Engineer: The target is a lipoate--protein ligase family protein from an Acidobacteriota bacterium.

Target sequence: MLSLAGLSPLRIEAYRKLAPEDGLAAELRRLEALDQAPSAEPLPETLLLWESPTVCAVLPRGGSPADHLCRPAEPGLPVLRRVSGGGSVLLGPGCLNYAFALSLERRPELLDVAASYQAILGALAALLALEGVSARGSDLTWGDRKFAGHAQRRTRRGLLHHGTLLYGFDLNLVSQTLREPARQPPYRAGRRHEDFLTNAPASLDALLAGLTRLAGRLTAERE

Starting minibinder: MKYELQLYGFENGPAFDELKDDPEEFVKAFVKANGFEETITKEDFEELVETHEVLVDLDAGFSW

Folding the sequences together gives this model.
């Protein structure tokens, strides 16, 4: 493993409310800026923390509404598309969104996708220090129920690792809006949304603290 | 399962910076290093070459 001592600290952007289209765009802009910065004048890696004040559906890259929504698009429910893979989600009040924009040039160990999820989510689960909370692939679980989902977007030089922690979301909205996903992890065992999903056993402040500590662990000056 | 995005380190290949100026050769090296050469579609390969991005993981857990 290459030494990362002496690299600039990861910049944590303070938690804020953002319209969901603005939040998703901000995530992509951080990846693009990091990827395009000259190697001689590198930009800091970042952690963006945000929450949508309104409910919306977010489709994966390449997804179509017919495959993800229980019925045709409703007027008044925004349907957005993100730059990463996976399935569809709802965002809104009670969903903490976060995004790391990390340099693959400065962190070659993250080139292994499975290892990157294990490192980032394993560390986050440990730093949350909550009984029954663990990392499972690209998920965080409390017992056998999922409260966080993640995906990544990569360029040659950058990694966007982003996701959502459910902490106070009205989970009934998921069953009302989203079809059961076509691609499911084996541990879901065919469960419906209401039996599979849960809110984290933590407050917003505790989740923000865990992510802040994770950002500190990722900072090259100390690790 | 279509494929899982796997980004493998280049411990046995060219340095990341050395590959960036030849996008097609970078993608070929990445595809080979991660074992995708038998499963990657032409469309996904061409997208990676054009955008300089790795494949999107369709099984990623950003999904309710």
């Amino acid at each position: 493993m290459l030494s990362l001592a002496g690299l600039s600290p990861l910049r944590i952007e303070a938690y804020r409310k953002l319209a969901p289209e603005d939040g998703l765009a901000a995530e992509l802009r951080r990846l693009e800026a990091l990827d395009q910065a000259p190697s001689a004048e590198p930009l800091p890696e970042t952690l963006l923390l945000w929450e949508s004040p309104t409910v919306c559906a977010v489709l994966p890259r390449g997804g179509s509404p017919a495959d993800h929504l229980c019925r045709p698009a409703e007027p008044g429910l925004p349907v957005l598309r993100r730059v990463s893979g996976g399935g569809s989600v709802l965002l809104g009040p009670g969903c903490l969104n976060y995004a790391f924009a990390l340099s693959l040039e400065r962190r070659p160990e993250l080139l292994d996708v499975a290892a990157s999820y294990q490192a980032i989510l394993g560390a986050l689960a440990a730093l949350l220090a909550l009984e029954g909370v663990s990392a499972r692939g690209s998920d965080l679980t409390w017992g056998d129920r999922k409260f966080a989902g993640h995906a990544q977007r990569r360029t040659r030089r950058g990694l966007l690792h982003h996701g959502t922690l459910l902490y106070g979301f009205d989970l009934n909205l998921v069953s009302q809006t989203l079809r059961e996903p076509a691609r499911q992890p084996p541990y879901r065992a065919g469960r419906r949304h209401e039996d599979f999903l849960t809110n984290a056993p933590a407050s917003l402040d505790a989740l923000l603290a865990g992510l802040t500590r994770l950002a500190g662990r990722l900072t090259a000056e100390r690790e | 399962m279509k494929y899982e995005l796997q980004l493998y380190g280049f411990e046995n290949g060219p340095a990341f910076d050395e590959l960036k100026d030849d996008p097609e050769e970078f993608v070929k090296a990445f595809v080979k290093a991660n074992g995708f050469e038998e499963t990657i579609t032409k469309e996904d390969f061409e997208e990676l070459v054009e955008t300089h991005e790795v494949l999107v993981d369709l099984d990623a857990g950003f999904s309710w």

Analyst: All structures and binding outcomes here are computed predictions, not measurements.

Engineer: Where does a binder with Tyr8→Asp and Phe62→Tyr land relative to the starting design?

Analyst: On par, as predicted. In the binder's first helix, position 8 loses only a faint contact with target Asp112. In its tail, Tyr62 keeps the ring's place among target Arg82, Val89 and His150, and its hydroxyl adds a hydrogen bond to Thr164. The starting design remains the incumbent.

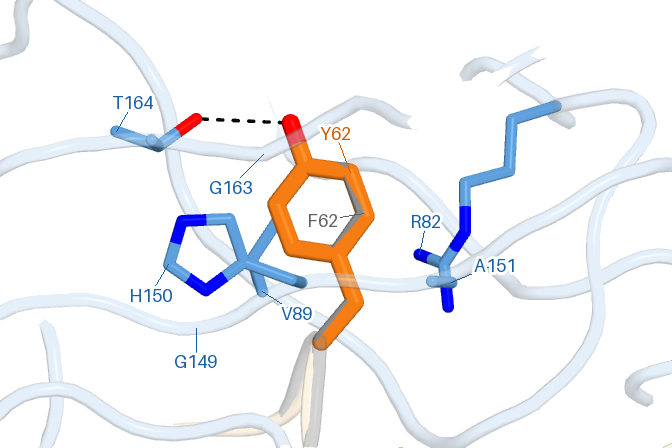
Phe62→Tyr near target Arg82, Val89, His150 and Thr164, with the old side chain gray, the new one orange and the target's residues blue. These views use one predicted model apiece and draw its polar contacts as dashes; only those that persist from model to model count as bonds in the text.

Engineer: Do Glu53→Asp and Val54→Tyr reduce the binder's hold?

Analyst: No, the predicted hold is about the same. In the fourth helix, the shorter Asp53 gives up the salt bridge to target Arg153, and Tyr54 loses valine's contact with Arg154. The binder repositions, so those contacts may be dispensable. Neither mutation is kept.

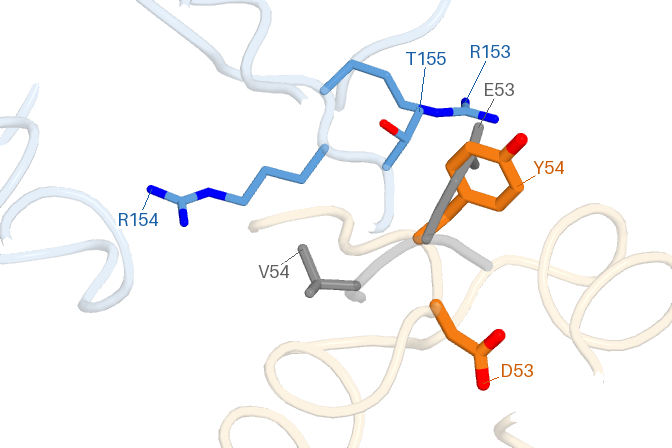
Glu53→Asp and Val54→Tyr beside target Arg153, Arg154 and Thr155.

Engineer: Would Leu7→Arg with Gly61→Thr tighten or loosen the grip?

Analyst: Loosen it, by prediction, and no reliable binding arrangement emerges. Binder Leu7 lies against target Val113, while Gly61, ending the fourth helix, hydrogen-bonds through its backbone to target Ser138, Lys146 and His150. A branched side chain could crowd that close approach, though the new charge at 7 may also matter.

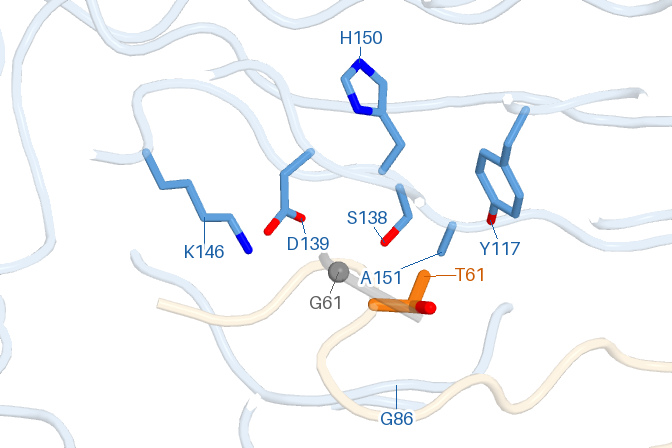
Gly61→Thr among target Ser138, Lys146 and His150.

Engineer: Would Val54→Asp with Gly61→Ser likely compromise the hold?

Analyst: Yes, the computed hold weakens, again with no dependable placement. Asp54 puts a charge where valine meets target Arg154, and Ser61 adds a small side chain. Both designs that replace glycine fare worse, suggesting little room there, though neither isolates it. The incumbent stands.

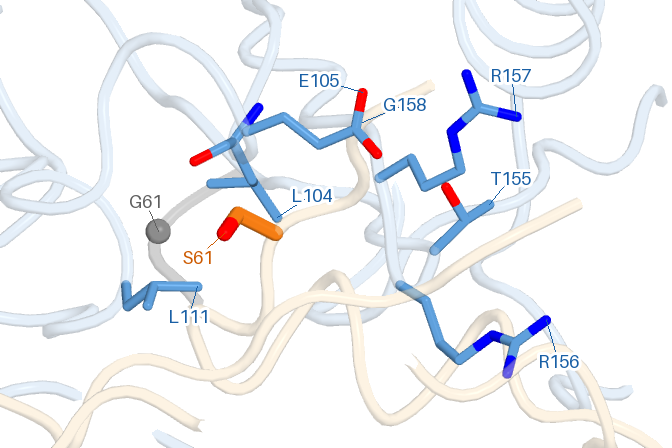
Gly61→Ser, with the variant laid onto the earlier design's pose and target Leu111, Thr155 and Arg156 drawn.

Engineer: Can I order Leu7→Val with Asp59→Ser without losing binding?

Analyst: Yes, predicted binding holds steady. The shorter Val7 leaves target Val113, and Ser59, in the fourth helix, only grazes the target, as aspartate does. The binder moves and its Phe16 and Phe26 lose contacts, so these seem inessential. Neither mutation carries forward.

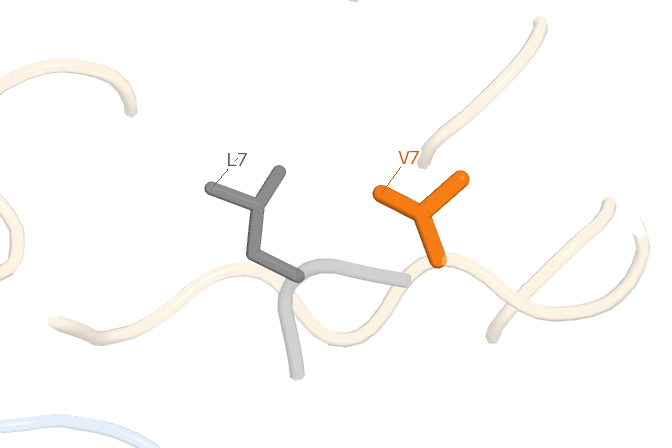
Leu7→Val, with the old binder laid onto the new pose and no target residue close enough to draw.

Engineer: Choose one label for Leu5→Ile with Phe26→Trp: beneficial, detrimental or neutral.

Analyst: Neutral, in the predictions. Binder Ile5 picks up target Val113 as Leu7 lets go of it. In the third helix, the larger Trp26 ring reaches beyond target Arg156 to Leu111 and Thr155. The extra contact brings no evident benefit, and the incumbent stays.

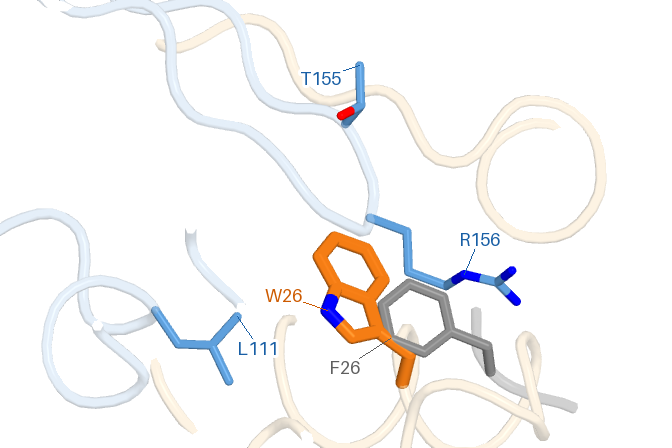
Phe26→Trp against target Leu111, Thr155 and Arg156.

Engineer: Where does Leu19→Phe with Val54→Lys land relative to the incumbent?

Analyst: Above it in predicted binding, making this the new incumbent. Position 19, in the second helix, has no lasting target contact either way. The binder settles differently: Lys54 meets target Ala114 instead of Arg154, binder Tyr3 reaches Leu111, and binder Gln6 hydrogen-bonds to Val113's backbone. The new seating may explain the gain, but neither mutation can be credited alone.

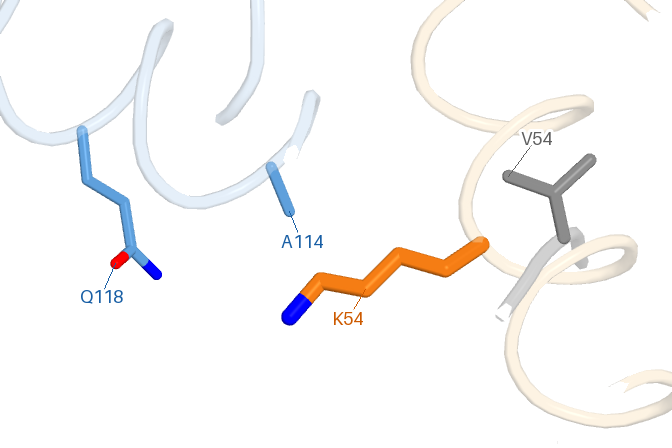
Val54→Lys near target Ala114 and Gln118, with the old binder laid onto the new pose.

Engineer: Do Lys2→Arg and Ala60→Leu reduce the hold?

Analyst: Yes, the modelled hold is reduced. Arg2 stays positive but loses lysine's salt bridge to target Asp112, and binder Gln6 leaves Val113. In the fourth helix, Leu60 extends alanine's contact with target Arg183 to Gln184 and Pro185. That added bulk apparently cannot offset the first helix's losses.

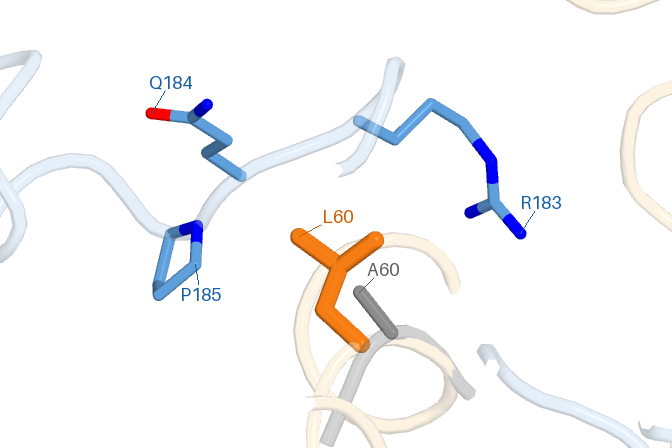
Ala60→Leu beside target Arg183, Gln184 and Pro185.

Engineer: Would Tyr3→Phe with Phe62→Trp tighten or loosen the grip?

Analyst: The prediction is looser, with no trustworthy complex. Binder Tyr3, against target Leu111 and Asp112, loses its hydroxyl. Binder Phe62 is already enclosed by target residues including Val89, His150 and Thr164, so tryptophan's double ring may be too wide, though the two effects cannot be separated.

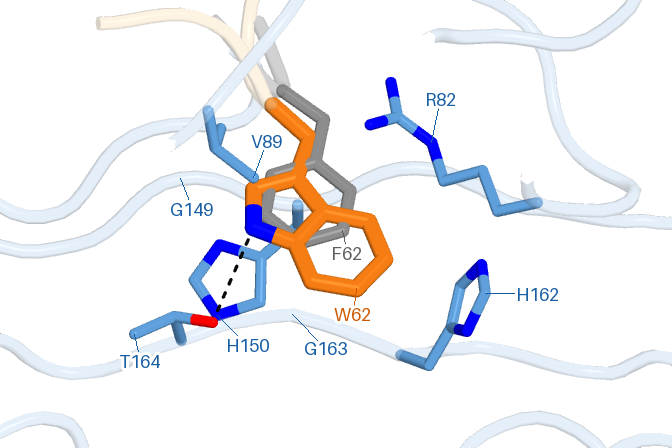
Phe62→Trp among target Arg82, Val89, His150 and Thr164.

Engineer: Would Phe10→Glu with Trp64→Thr likely compromise the hold?

Analyst: Yes, severely in the prediction, and the binder's placement becomes uncertain. Its Phe10 covers target Val113, Gln152 and Arg154. Its terminal Trp64 fills a largely hydrophobic pocket including target Val89, Leu90, Leu166, Val174, Leu178 and Leu197. A charged glutamate and a small threonine probably cannot replace those buried rings.

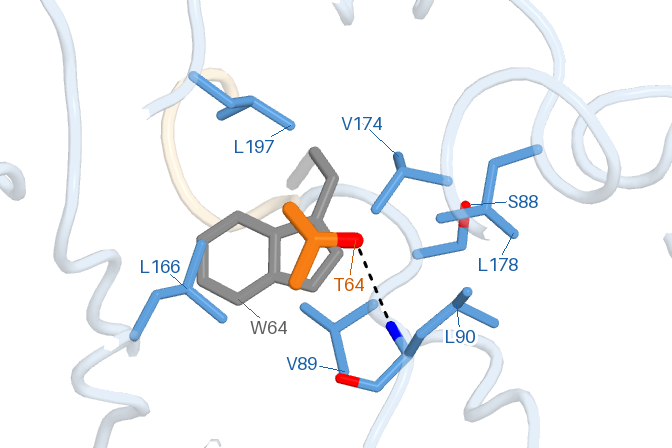
Trp64→Thr among target Val89, Leu90, Leu166, Val174, Leu178 and Leu197.

Engineer: Can I order Leu7→Gln with Asp59→Val without losing binding?

Analyst: No, binding is expected to drop. In the incumbent, Leu7 lies along target Arg154, Thr155 and Arg156, whereas Gln7 offers just a hydrogen bond to Thr155's backbone. Val59 stays by target Gly85 but bonds to Gly86 through its backbone, lacking aspartate's polar side chain. Either change could be responsible.

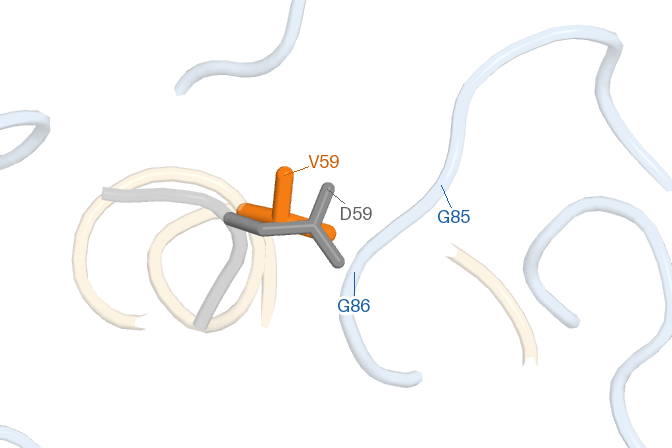
Asp59→Val beside target Gly85 and Gly86.

Engineer: Choose a label for Phe19→Leu with Phe62→Tyr: beneficial, detrimental or neutral.

Analyst: Beneficial, by a large predicted margin, so it becomes the incumbent, with Lys54 retained. The restored Leu19 stays off the target, while Tyr62 keeps the ring contacts and adds the hydrogen bond to target Thr164. Binder Leu5 and Tyr8 engage as Tyr3 and Gln6 lose contacts. The hydroxyl plausibly helps, but it brings no net gain alongside Tyr8→Asp in the starting design, so context seems to matter.

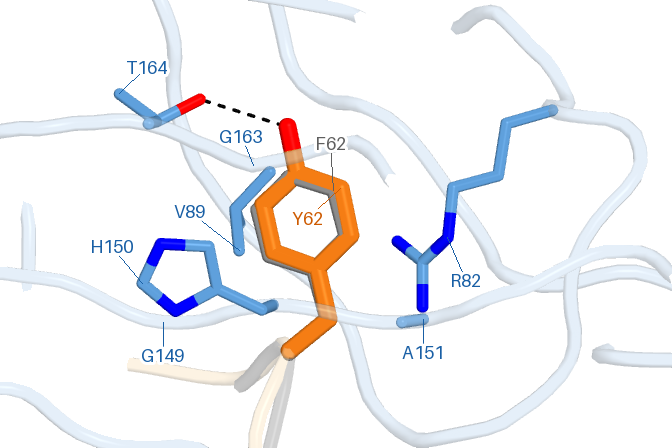
Phe62→Tyr among target Arg82, Val89, His150 and Thr164.

Engineer: Where does Phe16→Met with Leu58→Asp land relative to the incumbent?

Analyst: Far below it in the predictions. Met16 preserves the second helix's contact with target Arg61. In the fourth helix, Leu58 nestles against target Val113, Ala114, Tyr117, Gly137 and Ser138, a patch Asp58 only skims. A carboxylate is costly to bury on such a nonpolar surface, making it the likelier cause.

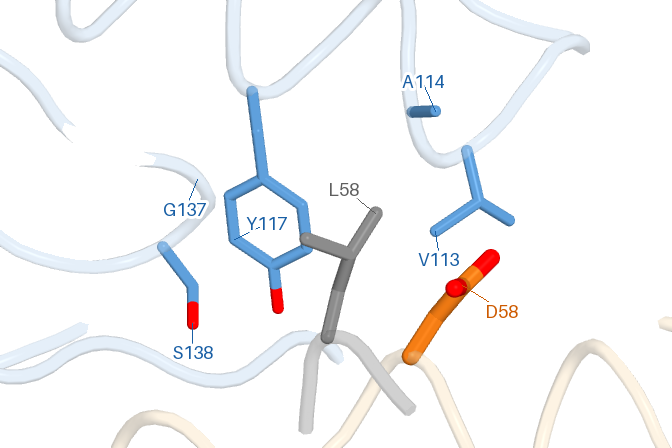
Leu58→Asp near target Val113, Ala114, Tyr117 and Ser138.

Engineer: Do Gln6→Met and Tyr62→Gln reduce the hold?

Analyst: Yes, the computed hold falls sharply. Met6 gains contact with target Val113 and Arg154. Gln62 still hydrogen-bonds to target Thr164 and adds a bond to Arg82, but loses the ring's packing against Val89, His162 and Gly163. This suggests that polar bonds cannot substitute for filling the pocket, although binder Tyr8 also loses contacts.

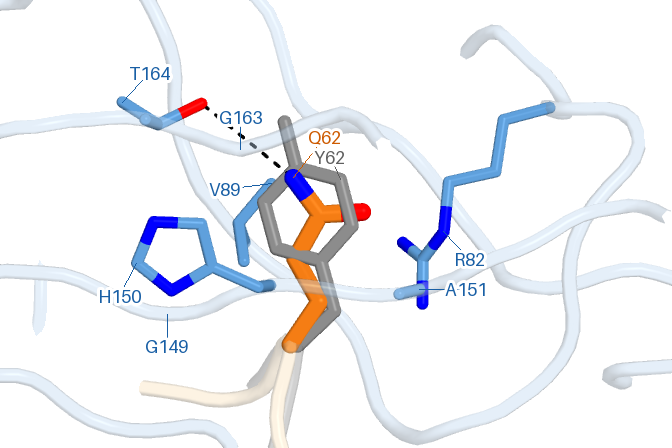
Tyr62→Gln among target Arg82, Val89, Gly163 and Thr164.

Engineer: Would Tyr8→Leu with Asn12→Ser tighten or loosen the grip?

Analyst: Loosen it greatly, as modelled. The incumbent's Tyr8 touches target Leu104 and hydrogen-bonds to Arg154 and Leu111's backbone. Leu8 has no hydroxyl and makes no lasting contact. In the following loop, the shorter Ser12 keeps its backbone bond to target Arg61 but loses Arg153 and Arg154. Both losses probably matter in this arrangement.

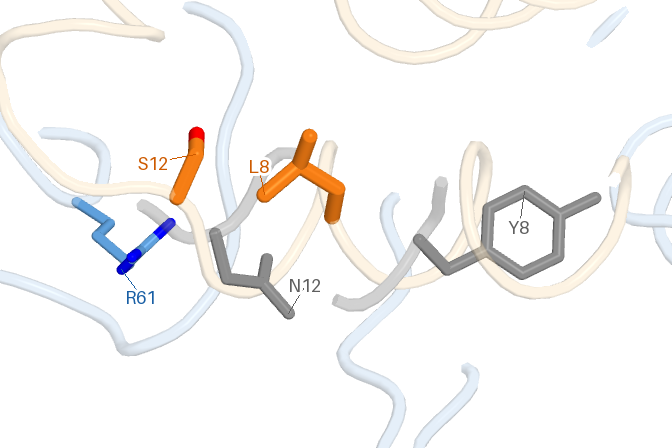
Tyr8→Leu and Asn12→Ser near target Arg61, with the old binder laid onto the new pose.

Engineer: Would Asp17→Ile with Leu58→Tyr likely compromise the hold?

Analyst: Yes, the predicted loss is large, with no credible docking. Binder Asp17 only brushes target Arg61 and Gly62, so suspicion falls on position 58. Tyrosine may be too bulky for leucine's patch at target Ala114 and Tyr117, just as aspartate seems too polar. The incumbent stays.

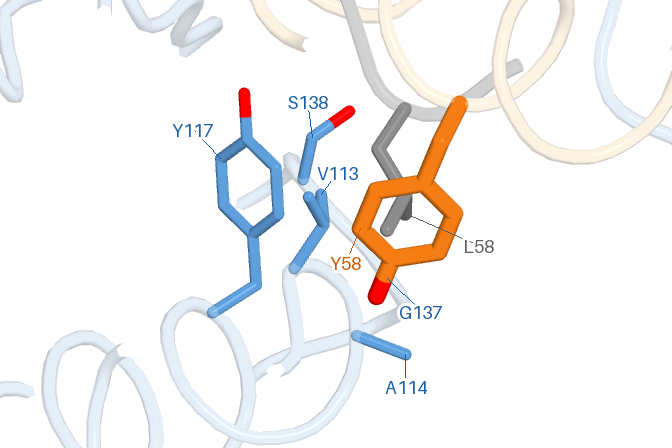
Leu58→Tyr near target Val113, Ala114, Tyr117 and Ser138.

Engineer: Can I order Gly9→Ala with His52→Phe without losing binding?

Analyst: Yes, predicted binding improves greatly, and both are kept. Gly9 only grazes target Arg156, and neither His52 nor the new residues make lasting target contact. Binder Lys2 regains its salt bridge to target Asp112 and Tyr3 returns to Leu111, while binder Leu5 and Tyr8 lose contacts. Alanine may steady the first helix, but the contacts do not explain the gain.

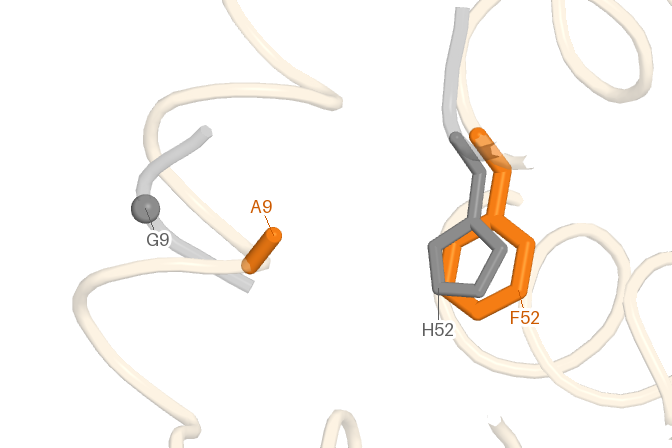
Gly9→Ala and His52→Phe, with the old binder laid onto the new pose and no target residue close enough to draw.

Engineer: Which design is best overall?

Analyst: That last one, carrying Gly9→Ala, His52→Phe, Val54→Lys and Phe62→Tyr. Its interface is confidently modelled, and its predicted binding is far better than the starting design's.

Final sequence: MKYELQLYAFENGPAFDELKDDPEEFVKAFVKANGFEETITKEDFEELVETFEKLVDLDAGYSW

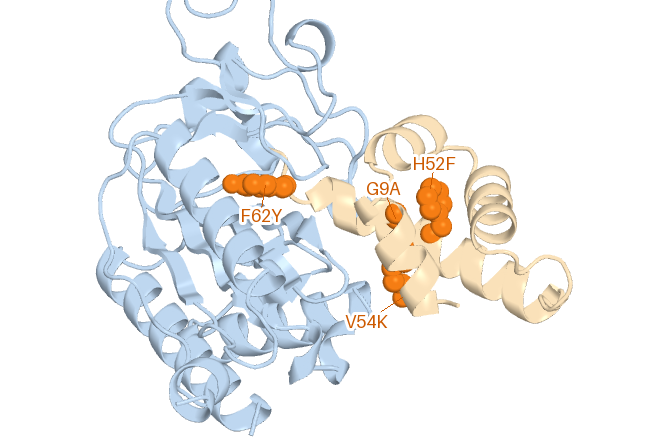
The whole final complex, with the target pale blue, the binder pale orange and the side chains that differ from the start as orange spheres.

Engineer: What does this target want from a binder?

Analyst: Mutations come in pairs, so single-position lessons are inferences. The predictions favor a tail anchored by backbone hydrogen bonds and two aromatic residues: Trp64 in the hydrophobic pocket, and Tyr62 filling its own site while bonding to target Thr164. Just before them, they favor glycine at 61 and a medium-sized nonpolar leucine at 58.

The first helix's contacts vary more, but the best design sets Lys2 against target Asp112, Tyr3 against Leu111, Leu7 against Thr155 and Arg156, and Phe10 against Val113. It also has Lys54 by target Ala114, and Ala9 and Phe52 off the interface.

The predictions argue against a side chain at 61, charge or extra bulk at 58, an oversized or ringless residue at 62, and stripping the rings from 10 and 64.